Student: What is the target, and where does the binder sit on it?

Tutor: It is an ArnR1-like winged helix-turn-helix domain-containing protein from Nitrososphaerota, possibly just one domain of it. The binder, a nanobody, is modelled against a site formed mostly by helices and strands, mixing hydrophobic and charged side chains.

Student: Here is the target sequence: MTPQTKDMQVLGIMHQGANTFDKIQRNLKIDSKELDSILQQLEKRDLIKVIQKQGMFGPKIEIYSTDKGFKEYYS

And the starting nanobody: EVQLVESGGGLVQPGGSLTLSCAASGFTLGTYHNAWYRQAPGKKRELVAFITSAGGTDYMDSVKGRFTISRDNAKNSVYLQMNSLRAEDTAVYYCAAIDLRTQSFSWGQGTLVTVSS

Numbering is sequential along each chain, with no antibody scheme. How should I read the effects of mutations?

Tutor: Every structure and outcome here is computed, and none is confirmed by experiment.

Student: Round 1 makes T52G in CDR2 and R101A in CDR3. What happens?

Tutor: The pair is predicted to weaken binding. At the start, binder Thr52 hydrogen-bonds to target Glu43 and rests against it and Val50, while binder Arg101 lies against target Phe21. With both side chains cut back, the nanobody cannot be placed reliably. Either loss could be responsible, and the starting design stays.

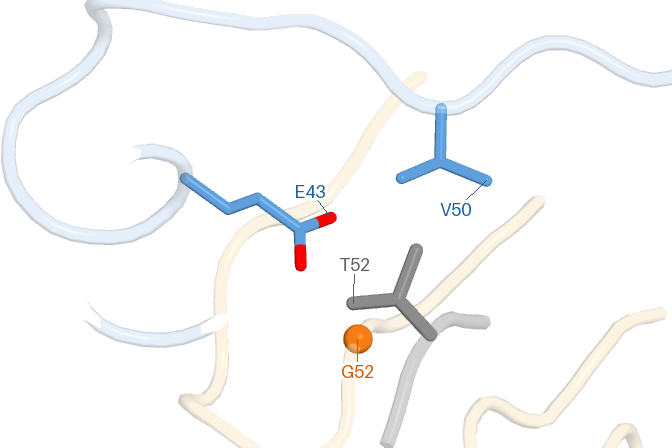
T52G beside target Glu43 and Val50, with the old side chain gray, the new one orange and target residues blue. Here and below, any dashes link polar atoms that lie close in one sampled model; the discussion ignores those that don't recur across predictions.

Student: Round 2 tries T52N alone. How does it fare?

Tutor: Predicted affinity decreases, and no dependable binding mode emerges. Asparagine can form hydrogen bonds, but it probably cannot match threonine's compact pairing of a hydroxyl for target Glu43 with a methyl for Val50.

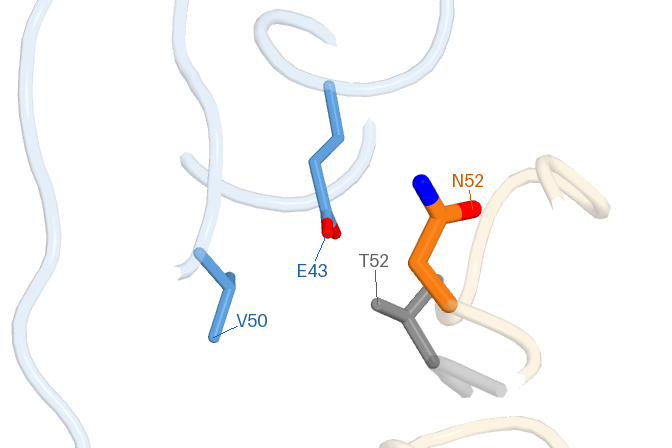
T52N with target Glu43 and Val50.

Student: What about A54H, also in CDR2, in round 3?

Tutor: It is computed to be unfavorable. Binder Ala54 sits against target Lys44, and with histidine there the docking becomes uncertain. The ring may be too bulky so close to the target helix.

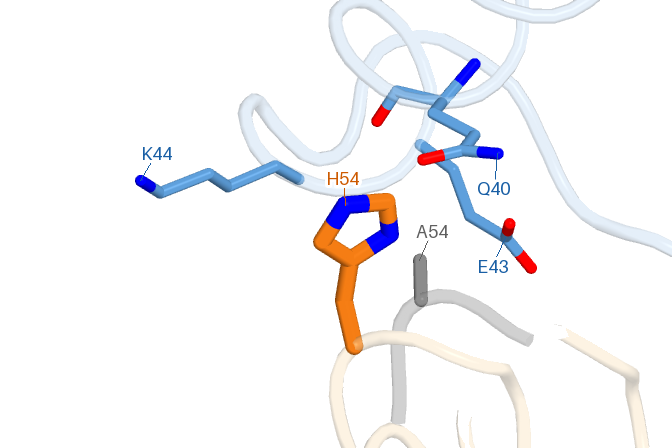
A54H near target Gln40, Glu43 and Lys44.

Student: Round 4 combines H33V in CDR1 with L100I in CDR3. What is the result?

Tutor: Together they are expected to enhance affinity, giving the best design so far. Binder His33 only grazes target Val50, and Val33 has no consistent partner. Binder Leu100 touches target Ile61 and Ile63, whereas Ile100 touches Phe21 and Ile61. Binder Phe105 also loses its contact with target Ile61. Isoleucine branches nearer the backbone and may fit this hydrophobic patch better, but neither mutation can be credited alone.

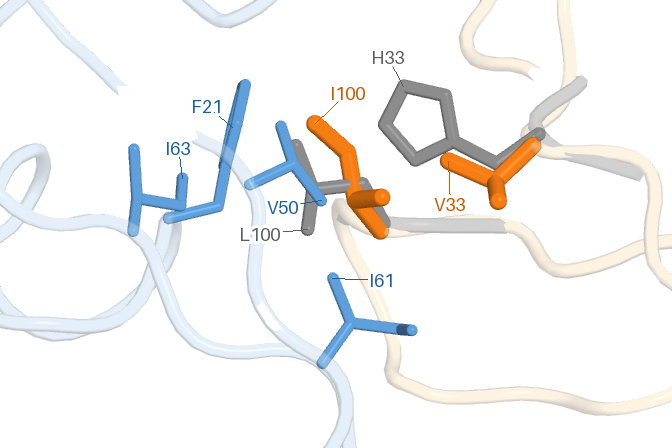
L100I and H33V with target Phe21, Val50, Ile61 and Ile63.

Student: Round 5 adds Q103N in CDR3. What does that do?

Tutor: It is predicted to strengthen binding, and joins H33V and L100I in the best design so far. Like glutamine, binder Asn103 lies against target Ile61 and hydrogen-bonds to its backbone, but it also meets target Lys60. Carrying the same amide on a shorter side chain may let the loop settle closer to the strand.

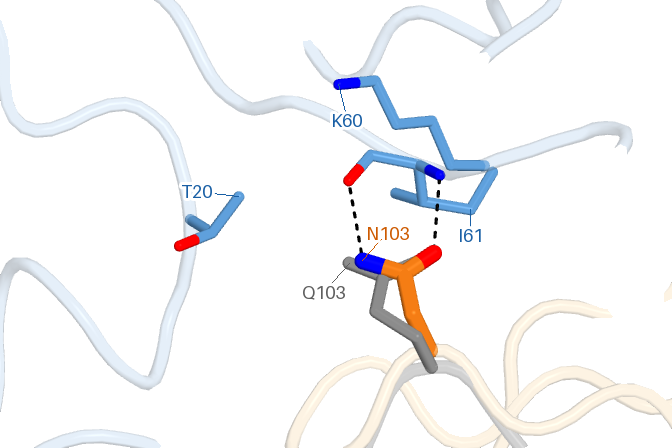
Q103N with target Thr20, Lys60 and Ile61.

Student: And T31S, in CDR1, in round 6?

Tutor: Predicted affinity is essentially unchanged. Neither threonine nor serine keeps a contact with the target, so the missing methyl probably matters little. The binder retains Thr31.

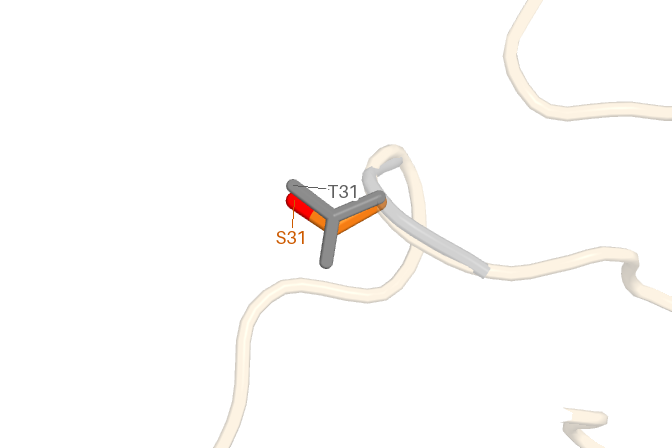
T31S, with no target residue near enough to be drawn.

Student: How does A54N do in round 7?

Tutor: Predicted affinity decreases sharply. In the best design so far, binder Ala54 nestles among target Gln40, Glu43 and Lys44, and the asparagine variant has no well-defined placement. Since histidine also loses here, the likely requirement is a very small side chain, however polar the surroundings.

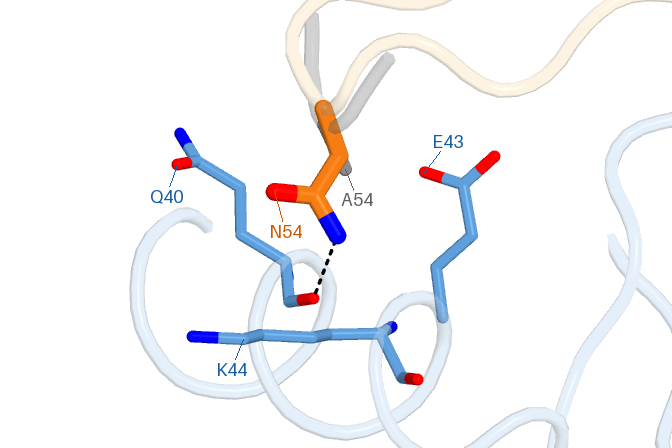
A54N beside target Gln40, Glu43 and Lys44.

Student: Round 8 makes N103Y. What follows?

Tutor: It is expected to reduce affinity greatly, and the complex is no longer modelled with confidence. Binder Asn103 fits against target Lys60 and Ile61 while bonding to the backbone. A large, rigid ring probably cannot offer the hydrogen bond that both asparagine and glutamine supply.

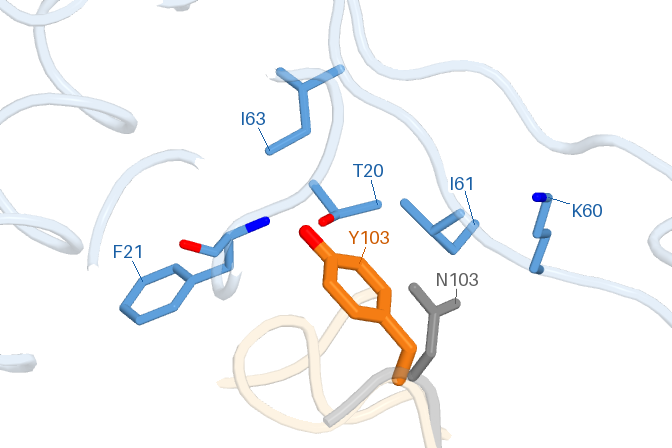
N103Y laid onto the earlier design's pose, near target Phe21, Lys60 and Ile61.

Student: What does F105Q, in CDR3, do in round 9?

Tutor: It is computed to be highly unfavorable. Binder Phe105 covers target Pro59 and Lys60, and glutamine leaves the binding mode unresolved. Aromatic rings stack well on proline and on lysine's carbon chain, and a flexible amide is presumably a poor substitute.

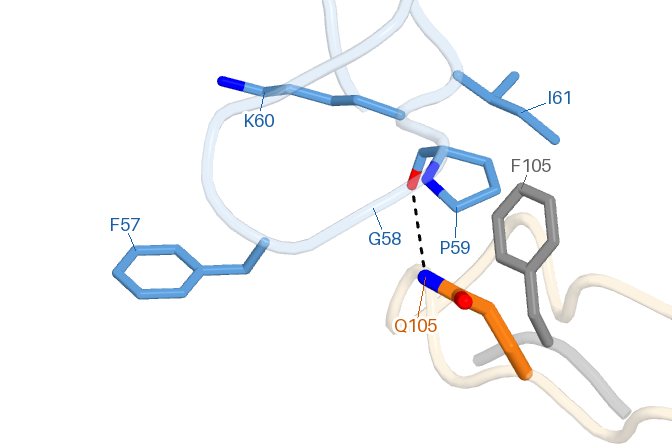
F105Q with the target stretch from Phe57 to Ile61.

Student: Round 10 tries R101I. How does that compare?

Tutor: It is predicted to weaken binding markedly. Yet binder Ile101 touches target Phe21 just as arginine does, so the contacts don't explain the drop. Arginine's charge or its ability to stack on an aromatic ring might matter, but that is conjecture.

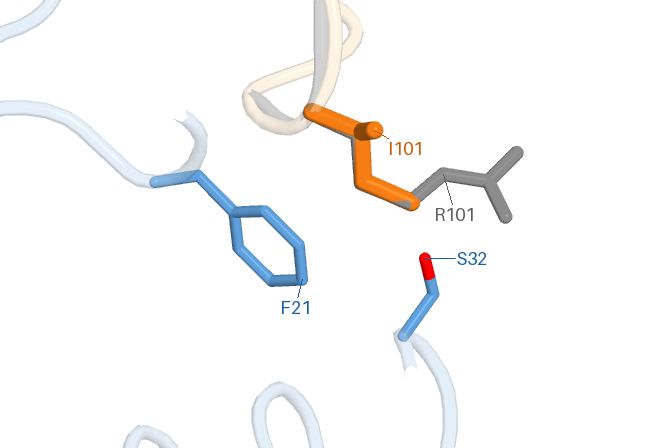
R101I with target Phe21 and Ser32.

Student: And T52K together with R101I, in round 11?

Tutor: Predicted affinity falls far below that of the best design so far. With no trustworthy placement, the old contacts with target Glu43, Val50 and Phe21 cannot be followed. Lysine could in principle pair with target Glu43, but it brings no evident rescue. R101I is costly alone, so the share due to T52K is unknown.

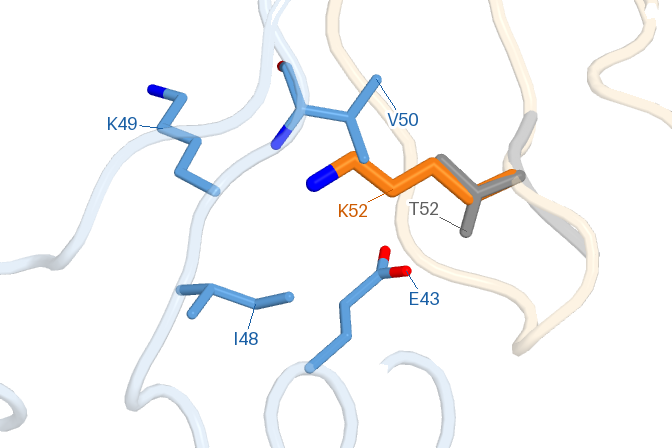
T52K laid onto the earlier design's pose, near target Glu43, Lys49 and Val50.

Student: Round 12 makes R101W. What is the effect?

Tutor: This is expected to reduce affinity severely. Tryptophan might seem a natural partner for target Phe21, but the arginine contact gives way to an uncertain docking. Together with the isoleucine result, this suggests that hydrophobic bulk cannot replace arginine's long, flexible, charged side chain.

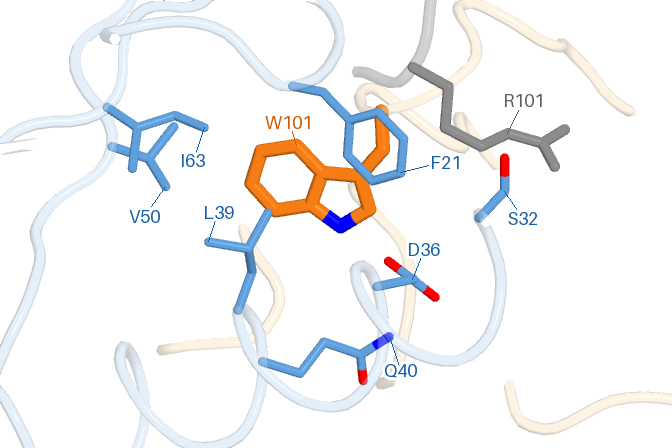
R101W among target residues including Phe21, Ser32 and Asp36.

Student: Round 13 pairs F50W in CDR2 with N103E. How do they fare?

Tutor: They are computed to be very unfavorable, with no convincing complex. Beforehand, binder Phe50 lies on target Val50 and Gln52, and binder Asn103 bonds to the backbone of target Ile61. Tryptophan may crowd the strand, and glutamate trades the amide's hydrogen-bond donor for a negative charge. The two effects cannot be separated.

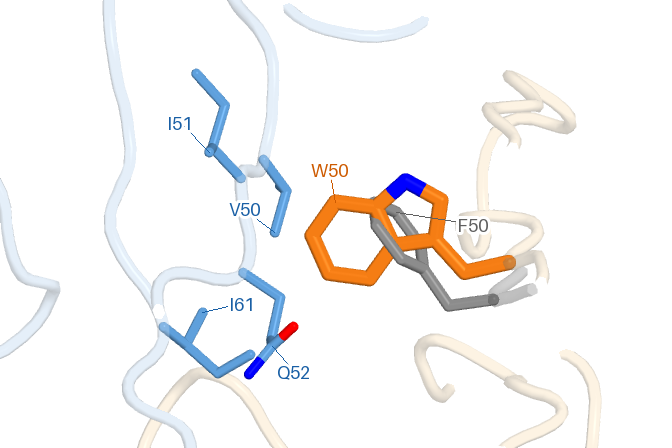
F50W with target Val50, Ile51, Gln52 and Ile61.

Student: What about I98E, in CDR3, in round 14?

Tutor: Predicted affinity decreases steeply. Binder Ile98 makes a hydrophobic contact with target Ile61, while the glutamate variant has no reliable fit. Burying a carboxylate against a nonpolar side chain would mean shedding water for little return, which may account for the loss.

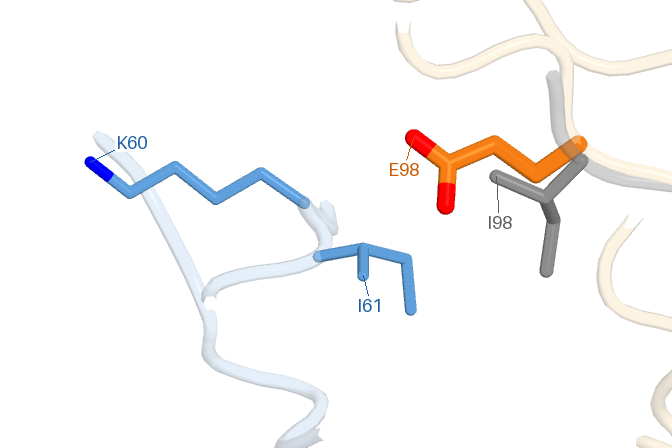
I98E laid onto the earlier design's pose, beside target Lys60 and Ile61.

Student: Round 15 tries T52D. What happens?

Tutor: It is predicted to weaken binding greatly, leaving the nanobody's position in doubt. Where binder Thr52 hydrogen-bonds to target Glu43, aspartate would bring like charges together. It also lacks a methyl for target Val50, so it probably suits neither neighbor.

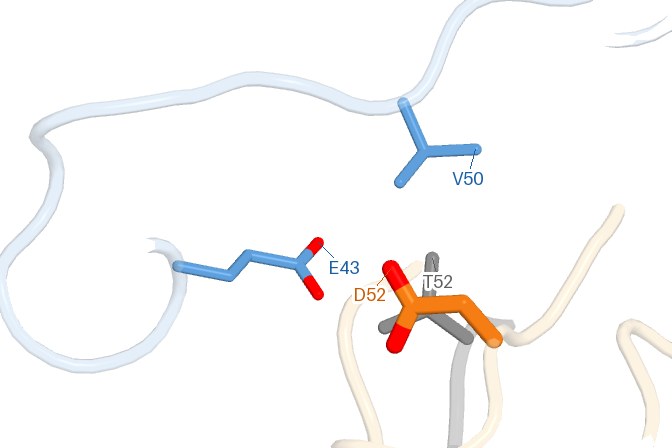
T52D with target Glu43 and Val50.

Student: Round 16 combines F50Y and S53F in CDR2. What is the outcome?

Tutor: The combination is expected to reduce affinity substantially. Binder Phe50 contacts target Val50 and Gln52, and binder Ser53 just brushes target Gln40; after mutation, no clear arrangement emerges. Either the added hydroxyl or the new ring could crowd the interface, and neither is tested alone.

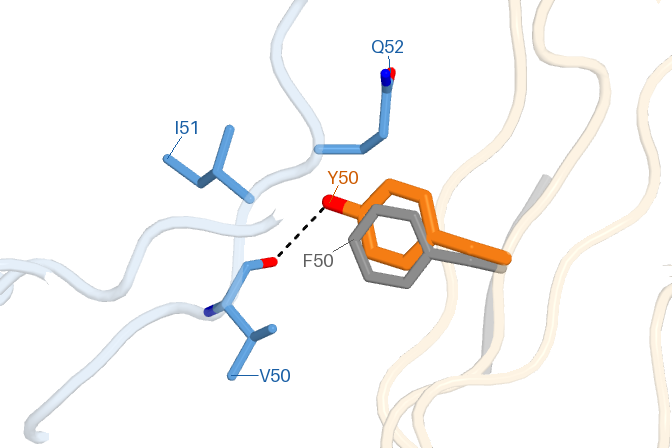
F50Y with target Val50, Ile51 and Gln52.

Student: And R101W with F105M in round 17?

Tutor: The pair is computed to be strongly unfavorable. It alters the side chains that meet target Phe21, Pro59 and Lys60, and the resulting model is too uncertain to show new contacts. R101W already does badly alone, so this says little about methionine.

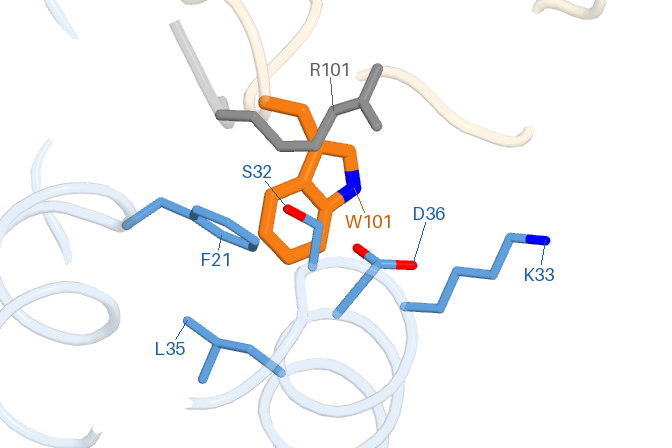
R101W laid onto the earlier design's pose, near target Phe21, Ser32 and Asp36.

Student: Round 18 makes F50L. How does it do?

Tutor: Predicted affinity increases, and the mutation is kept. Binder Phe50 rests on target Val50 and Gln52, whereas Leu50 only skims Gln52, so added contact doesn't explain the gain. A smaller hydrophobic side chain may let the surrounding interface seat more comfortably.

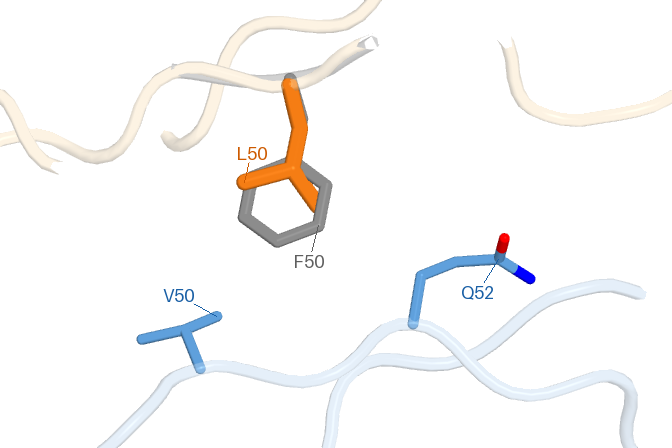
F50L with target Val50 and Gln52.

Student: Which design is best overall?

Tutor: The one carrying H33V, F50L, L100I and Q103N. It is predicted to bind far better than the start, with a confidently modelled interface.

Its sequence is: EVQLVESGGGLVQPGGSLTLSCAASGFTLGTYVNAWYRQAPGKKRELVALITSAGGTDYMDSVKGRFTISRDNAKNSVYLQMNSLRAEDTAVYYCAAIDIRTNSFSWGQGTLVTVSS

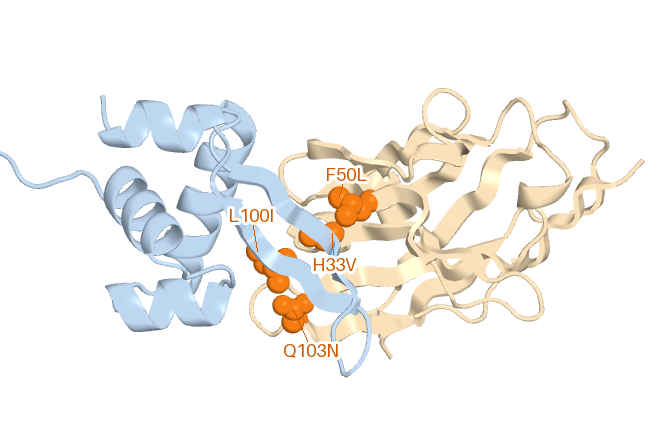
The whole final complex, with the target pale blue, the binder pale orange and the side chains that differ from the start as orange spheres.

Student: So what does this target want from a binder?

Tutor: In CDR3, the predictions favor hydrophobic cover for target Ile61, from binder Ile98 and Ile100, and the ring of binder Phe105 over target Pro59 and Lys60. They also favor a short amide at binder position 103, bonded to the backbone of target Ile61, and arginine at 101 against target Phe21.

In CDR2, they favor Thr52 for target Glu43 and Val50, a small Ala54 against the target helix, and leucine over phenylalanine at binder position 50. In the framework, binder Tyr37 meets target Gln52 and Pro59, binder Leu47 meets that same glutamine, and binder Asp58 forms a salt bridge with target Lys49, though no round tests these.

On the binder, the predictions argue against larger residues at 54, asparagine or aspartate at 52, a negative charge at 98, hydrophobic replacements at 101, a bulky ring at 103 and a polar amide at 105. What they reward at this interface is mostly modest reshaping that preserves a side chain's chemistry.